User: A phenylalanine on one helix of this target, an SDR family oxidoreductase from Nocardiopsis kunsanensis, lies against the helix of an 82-residue minibinder. How is the rest of the interface built?

Target sequence: MHDELQVLGLRVADFFAQLAPTLAAELSPKGITVNVVNPGPVPTGYMSEDDIAQVTPEFALGRMASTDDPACLVAWLTTDEASWVTGQVISADGGFSV

Starting binder: MRLVRSETPDGGLLIEIISDETGRVVARIRLLDDRTARVEFNPDGDDLPPFWVVVSRDPDGPLTEDQLREIAEIIMDRLEAA

Structure prediction before any mutation:
């Protein structure tokens, strides 16, 4: 599987694996956390009903994602409770990548 | 690549990293609220979901334009090094 930034000539997995800790290390002295969220497939109008039916079984949690699914993690990462989480690449994708 | 400062229709701060070669937006940095920014990579692409970089500051105050510019410069340096 090729990089999602392939049009830019980048290996996406390697790029984000380096980016998250790099930004976190640079910004931590200022009290700033940095995390990368991989939302997986979310049907935002580019997927047909047939595409959705073919993709849905690939989610380990057994349903197609909505935009709210990854957005919930993003919202939590902005809270004070998440202040100890930084430098991470987190897949909020219902187990699609497993 | 170059950085361009702009504003959302609501007057919110945007910083975009733009390819000199293609004129495309490579990344767009936007405030979600006064402590949080989101970076969307390849935001105009229609065949890949965007990855989000979530940047959040401790409650000592809002993320500043200087801090957003610093984030954008680090991202741009990493993109150019890749």
């Amino acid at each position: 599987m090729h990089d999602e930034l392939q049009v830019l000539g980048l290996r996406v997995a390697d790029f984000f694996a380096q980016l998250a800790p790099t930004l976190a290390a640079e910004l931590s002295p200022k009290g700033i956390t940095v995390n990368v969220v991989n939302p997986g497939p979310v049907p935002t109008g580019y997927m047909s009903e047939d595409d959705i039916a073919q993709v849905t079984p690939e989610f380990a949690l057994g349903r197609m994602a909505s935009t709210d699914d990854p957005a919930c993690l993003v919202a939590w990462l902005t809270t004070d409770e998440a202040s100890w989480v930084t430098g991470q690449v987190i897949s909020a994708d219902g187990g699609f990548s497993v | 690549m170059r950085l361009v400062r702009s504003e959302t229709p609501d007057g919110g701060l945007l910083i975009e990293i733009i390819s000199d070669e293609t004129g495309r937006v490579v990344a767009r940095i936007r405030l979600l609220d006064d402590r949080t920014a989101r970076v969307e990579f390849n935001p105009d692409g229609d065949d890949l979901p965007p990855f989000w970089v979530v940047v959040s500051r401790d409650p000592d105050g809002p993320l500043t334009e200087d801090q957003l510019r610093e984030i954008a410069e680090i991202i741009m340096d990493r993109l150019e090094a890749a």

Reply: All structures and outcomes here are computed predictions, and none comes from an experiment. That phenylalanine is target F15, part of a hydrophobic surface with F16, L19, L23 and L27. The binder's helix covers much of this surface, while a binder strand pairs with target T33 to V37 through backbone hydrogen bonds. The starting binder is the current lead until a mutant outranks it.

User: Binder L63, in a loop, packs against target I32. What does L63Y do?

Reply: The predicted effect is negative. Tyrosine only grazes target I32, so its rigid ring probably fits here less well than leucine.

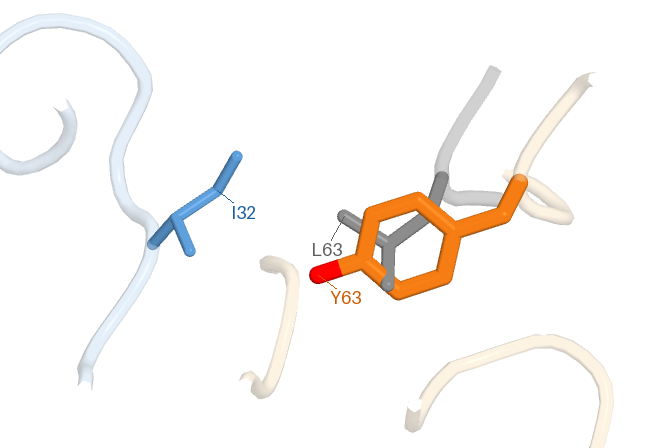
L63Y beside target I32, with the old side chain gray, the new one orange and target residues blue. Throughout, dashed lines are the polar contacts of just the one model drawn; some don't hold up in repeat predictions, and the text doesn't count them.

User: What about F51E with E70V? Binder F51, on the pairing strand, contacts target V12, F16 and N38. Helix residue E70 forms a salt bridge with target K30, close to the like-charged target E26.

Reply: This mutant ranks lower. E51 hardly reaches target P39, V70 has no stable contact, and the binder shifts, losing W52's backbone bond to target V37. Either the charge in a hydrophobic spot or the missing salt bridge could be responsible.

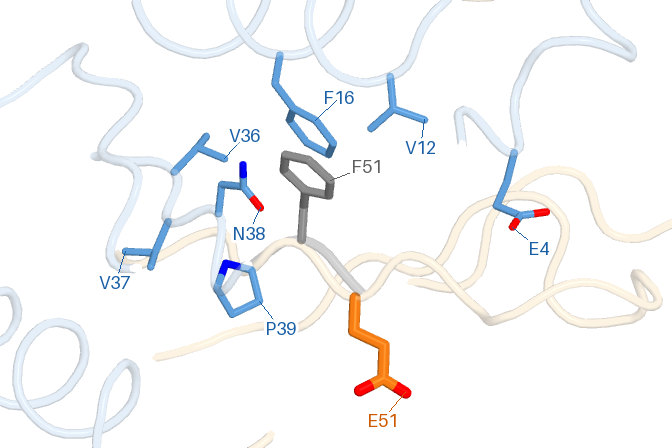
F51E with target V12, F16, V37, N38 and P39.

User: L32V comes with I71G. Binder L32, on a strand, brushes target V74, and I71, in the helix, rests on target L27.

Reply: The pair is predicted to be strongly deleterious, and no reliable binding arrangement emerges. Glycine removes a hydrophobic side chain and tends to weaken helices, though L32V may contribute too.

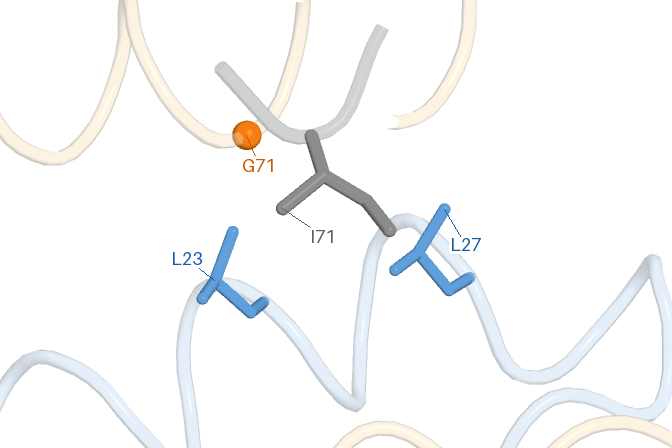
I71G near target L23 and L27.

User: Binder V53, on the pairing strand, lightly touches target F16, L19, L23 and V34 to V36. How does V53L fare?

Reply: It is expected to hurt. Leucine packs more fully against target L23, V34 and V36, so the contacts do not explain the result. Valine's preference for strands may matter.

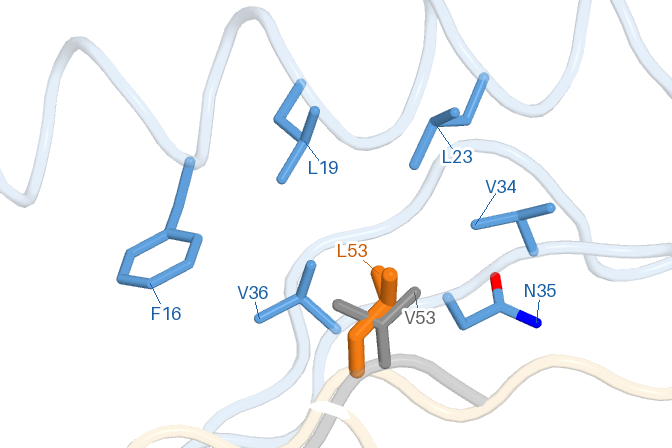
V53L among target F16, L19, L23, V34, N35 and V36.

User: And R35F with Q67N? Binder loop residue R35 has a salt bridge to target D80, and helix residue Q67 lies on target I32.

Reply: Together they are predicted to be neutral. N67 still meets target I32, while F35 finds no lasting partner, suggesting that the salt bridge is dispensable.

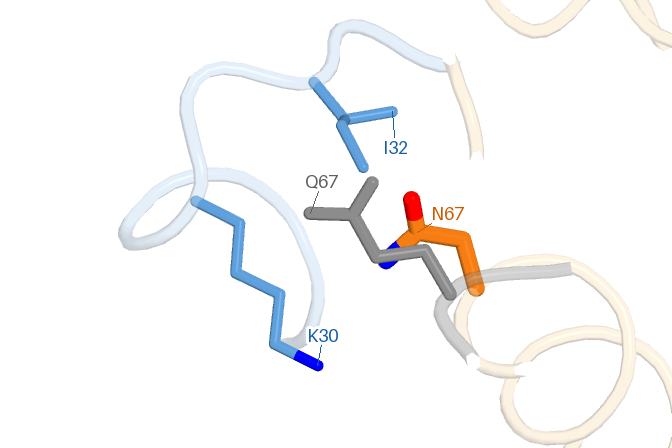
Q67N beside target K30 and I32.

User: Next are R57H and R78I. Binder R57, in a loop, contacts target I32 and hydrogen-bonds to target K30's backbone. R78, in the helix, lies across target F15 and L19 and bonds to target Q18.

Reply: The predicted effect is negative. H57 keeps target I32, and I78 packs on target F15, Q18, L19 and T22, but both hydrogen bonds disappear, as does one from binder S56 to target T33. The packing may not repay those polar losses.

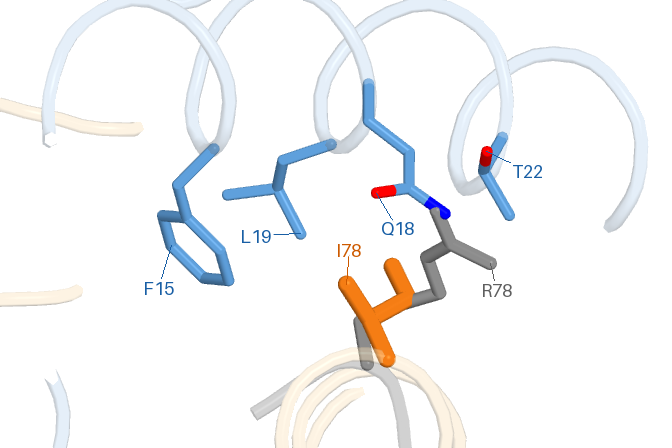
R78I with target F15, Q18, L19 and T22.

User: What of R24D with F51N? Binder loop residue R24 has no regular partner, and F51 sits on target V12, F16 and N38.

Reply: They are predicted to destabilize the complex. D24 stays unengaged, N51 merely skims target P39, and the binder shifts, again losing W52's bond to target V37. The resemblance to the F51E mutant suggests that polar residues suit position 51 poorly, although neither mutation appears alone.

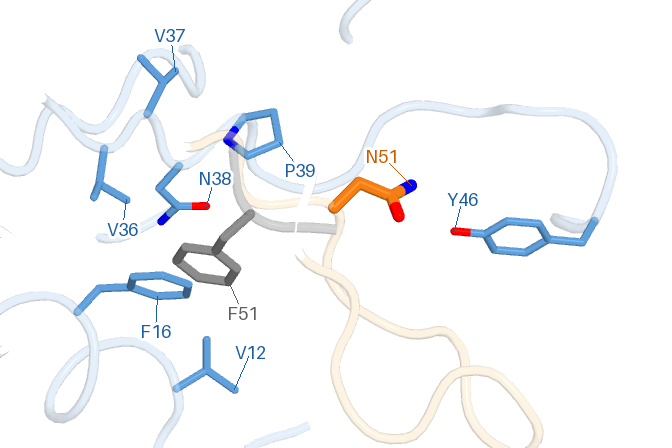
F51N with target V12, F16, V37, N38 and P39.

User: Binder F41, on a strand, packs against target L5, F15, F16 and L19. What happens with F41Y?

Reply: The ranking is about the same. The binder repositions, and tyrosine contacts target V12, F15 and F16. Keeping a ring against the target's phenylalanines may be enough.

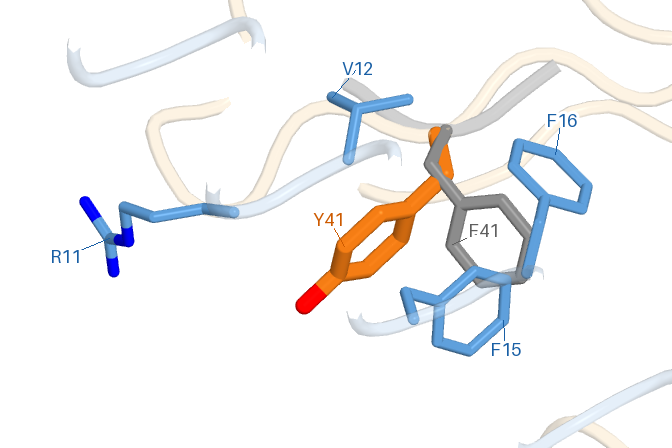
F41Y near target R11, V12, F15 and F16, with the old binder overlaid on the new pose.

User: Binder L48, in a loop, makes no consistent target contact. What does L48H change?

Reply: It is predicted to be neutral. Histidine packs against target Y46, but the binder shifts and trades contacts elsewhere, perhaps cancelling any gain.

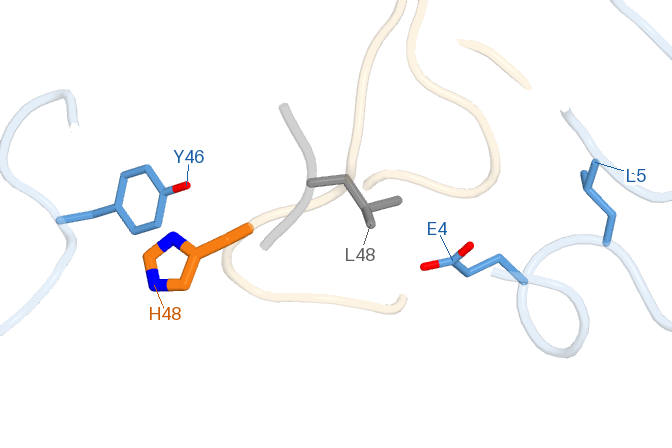
L48H near target E4, L5 and Y46.

User: And L48R, replacing the same unengaged leucine?

Reply: This is expected to help, and the mutant becomes the current lead. Arginine only brushes target Y46, so direct contact explains little. Its positive charge may complement the target's acidic N-terminal region, which binder T22, R24 and N42 contact in this lead.

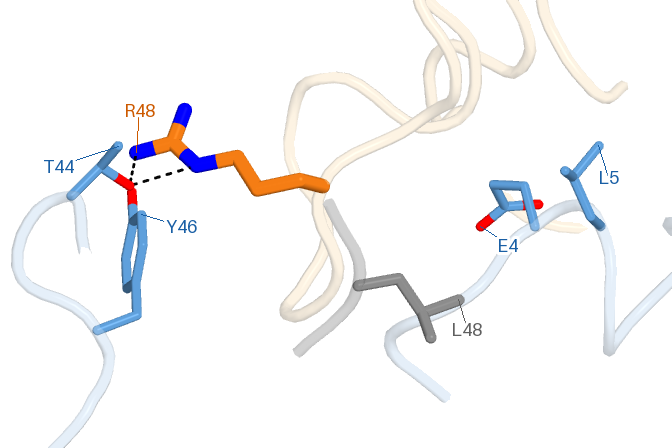
L48R near target E4, L5, T44 and Y46.

User: With R48 in place, what about R24T and R78G? Binder R24 now forms a salt bridge with target E4, while R78 contacts target F15, Q18 and L19.

Reply: The mutant ranks lower. T24 lets go of target E4, binder N42 loses its bonds to target D3 and E4, and G78 scarcely touches target F15. Either the lost polar contacts or the uncovered hydrophobic surface could account for it.

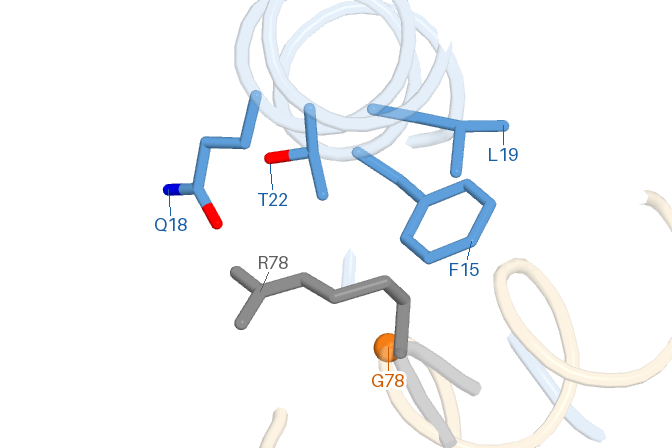
R78G with target F15, Q18, L19 and T22.

User: D47Q is paired with V53K. Binder loop residue D47 sits near the like-charged target D3, and V53 grazes target V34 and N35.

Reply: The predicted effect is strongly negative. Q47 makes no steady contact, K53 barely reaches target N35 and V74, and binder R24 loses its salt bridge. A long, charged side chain in the pairing strand is the likelier culprit, since even leucine is disfavored there, but this pair cannot settle it.

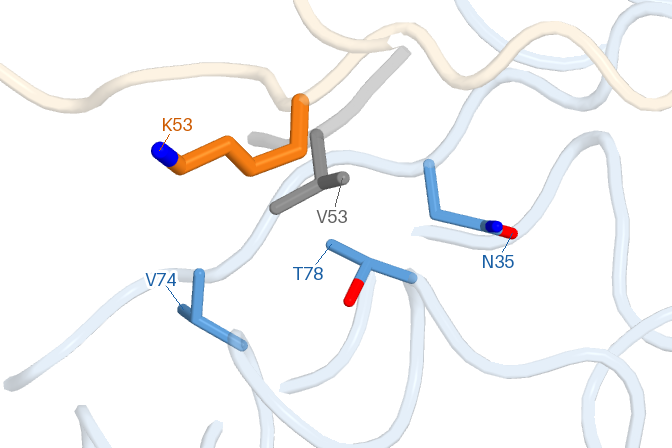
V53K near target N35, V74 and T78.

User: How about V26P with D46P? Binder V26, on a strand, packs against target E4, and loop residue D46 just touches target H2.

Reply: They are predicted to be deleterious. Neither proline holds a target contact, and the binder shifts, taking its T22 and R24 off target E4. Proline lacks a backbone NH and may distort the strand at position 26.

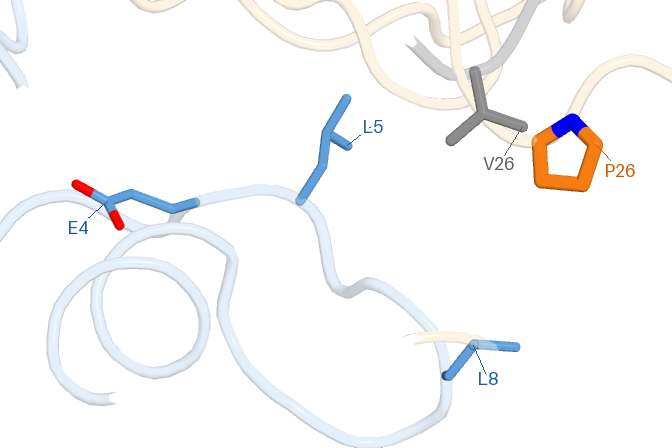
V26P near target E4, L5 and L8.

User: Then V25R and L79M? Binder loop residue V25 brushes target E4, and helix residue L79 contacts target L8 and F15.

Reply: These are expected to hurt. R25 gains no stable partner, M79 keeps only target F15, and binder R24's salt bridge to target E4 disappears. Looser contact with the target's N-terminal region may be the cause, through either mutation.

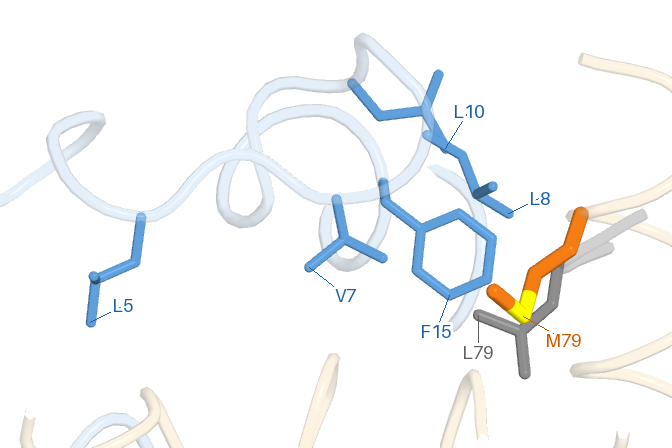
L79M with target L5, V7, L8, L10 and F15.

User: In the current lead, binder F51 only skims target V36 to P39. What does F51I do?

Reply: The predicted effect is neutral. Isoleucine packs against target F16, while binder R78 loses its bond to target Q18. A hydrophobic side chain seems adequate here without a ring.

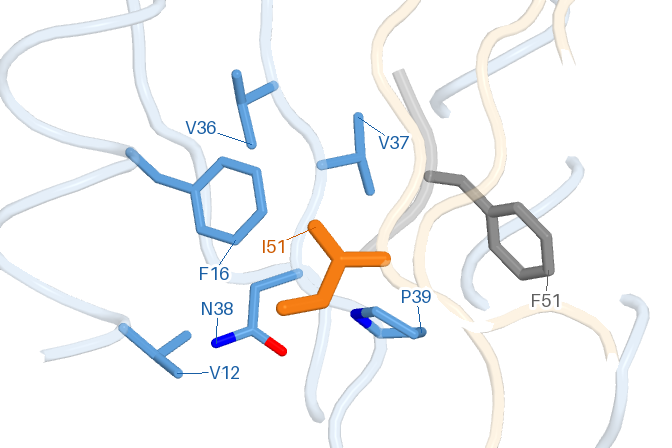
F51I with target V12, F16 and V36 to P39.

User: What about W52L with R78Q? Binder W52, on the pairing strand, now rests on target F16 and V36. R78 covers target F15 and L19 and bonds to target Q18.

Reply: The pair is predicted to stabilize the complex greatly, and it joins R48 in the current lead. L52 packs against target L19 and V36, and Q78 preserves arginine's contacts, including the hydrogen bond. Binder P50 gains target N38, and F51 gains target V37 and V74. The smaller leucine may let the strand seat better, though the credit cannot be divided between the mutations.

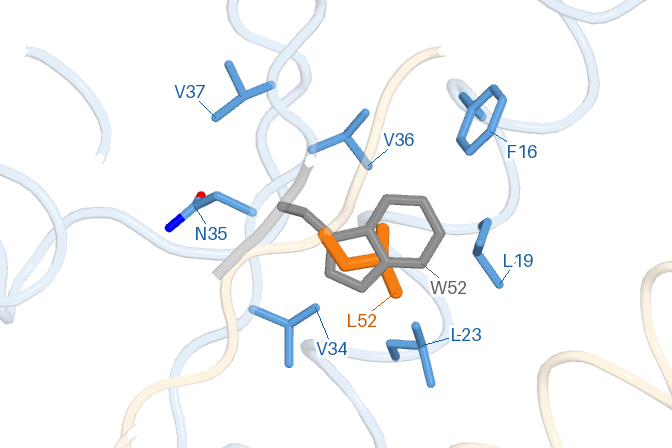
W52L among target F16, L19, L23 and V34 to V37.

User: On that background, what do R57S and L79M do? Binder R57 now hydrogen-bonds to target T33 and the backbones of target G31, L77 and T79, and packs on target T33 and S83. L79 contacts target F15.

Reply: The mutant ranks lower. M79 retains target F15, but S57 only grazes target G31 and I32, and the binder shifts, breaking F51's backbone bond to target V37. Serine is probably too short to replace arginine's network, although L79M may share the blame.

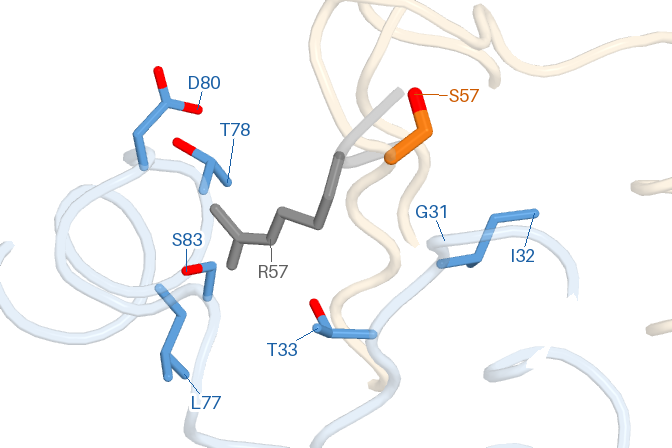
R57S near target G31, I32, T33, L77, T78, D80 and S83.

User: Binder F51 in this lead bonds to target V37 through its backbone and packs on target V37, P39 and V74. How does F51I fare here?

Reply: It is predicted to be neutral. Isoleucine keeps the backbone bond but loses the packing, while binder N42 gains bonds to target H2 and E4, which may compensate.

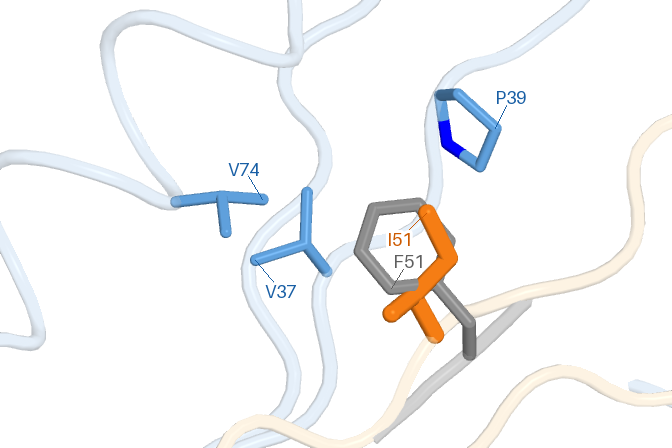
F51I beside target V37, P39 and V74.

User: Which design is best overall, and what does this target want?

Reply: The best carries L48R, W52L and R78Q, and ranks far higher than the start, with a confidently predicted interface.

Final binder: MRLVRSETPDGGLLIEIISDETGRVVARIRLLDDRTARVEFNPDGDDRPPFLVVVSRDPDGPLTEDQLREIAEIIMDQLEAA

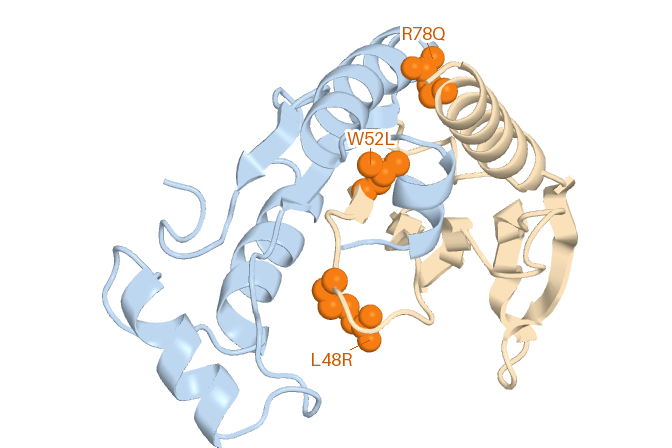
The final complex, with the target pale blue, the binder pale orange and the changed side chains as orange spheres.

The predictions favor a binder strand paired with the target's, here through binder F51, V53 and V55 bonding to target V37, N35 and T33, a register one residue away from the start. That strand suits hydrophobic side chains: phenylalanine or isoleucine at 51, leucine at 52 and valine at 53.

Binder F41, I71, I74, I75 and L79 supply hydrophobic cover for target F15, F16, L19, L23 and L27, while Q78 both packs there and bonds to target Q18. Around the edges, the favored binder has arginine at 48, at 24 facing target E4 and at 57 reaching target T33 and nearby backbone, plus leucine at 63 against target I32.

The predictions argue against larger residues at binder 53 and tyrosine at 63. From paired mutations, they also caution against polar or charged residues at 51 and 53, shorter side chains at 57, glycine in the binding helix and proline in a strand.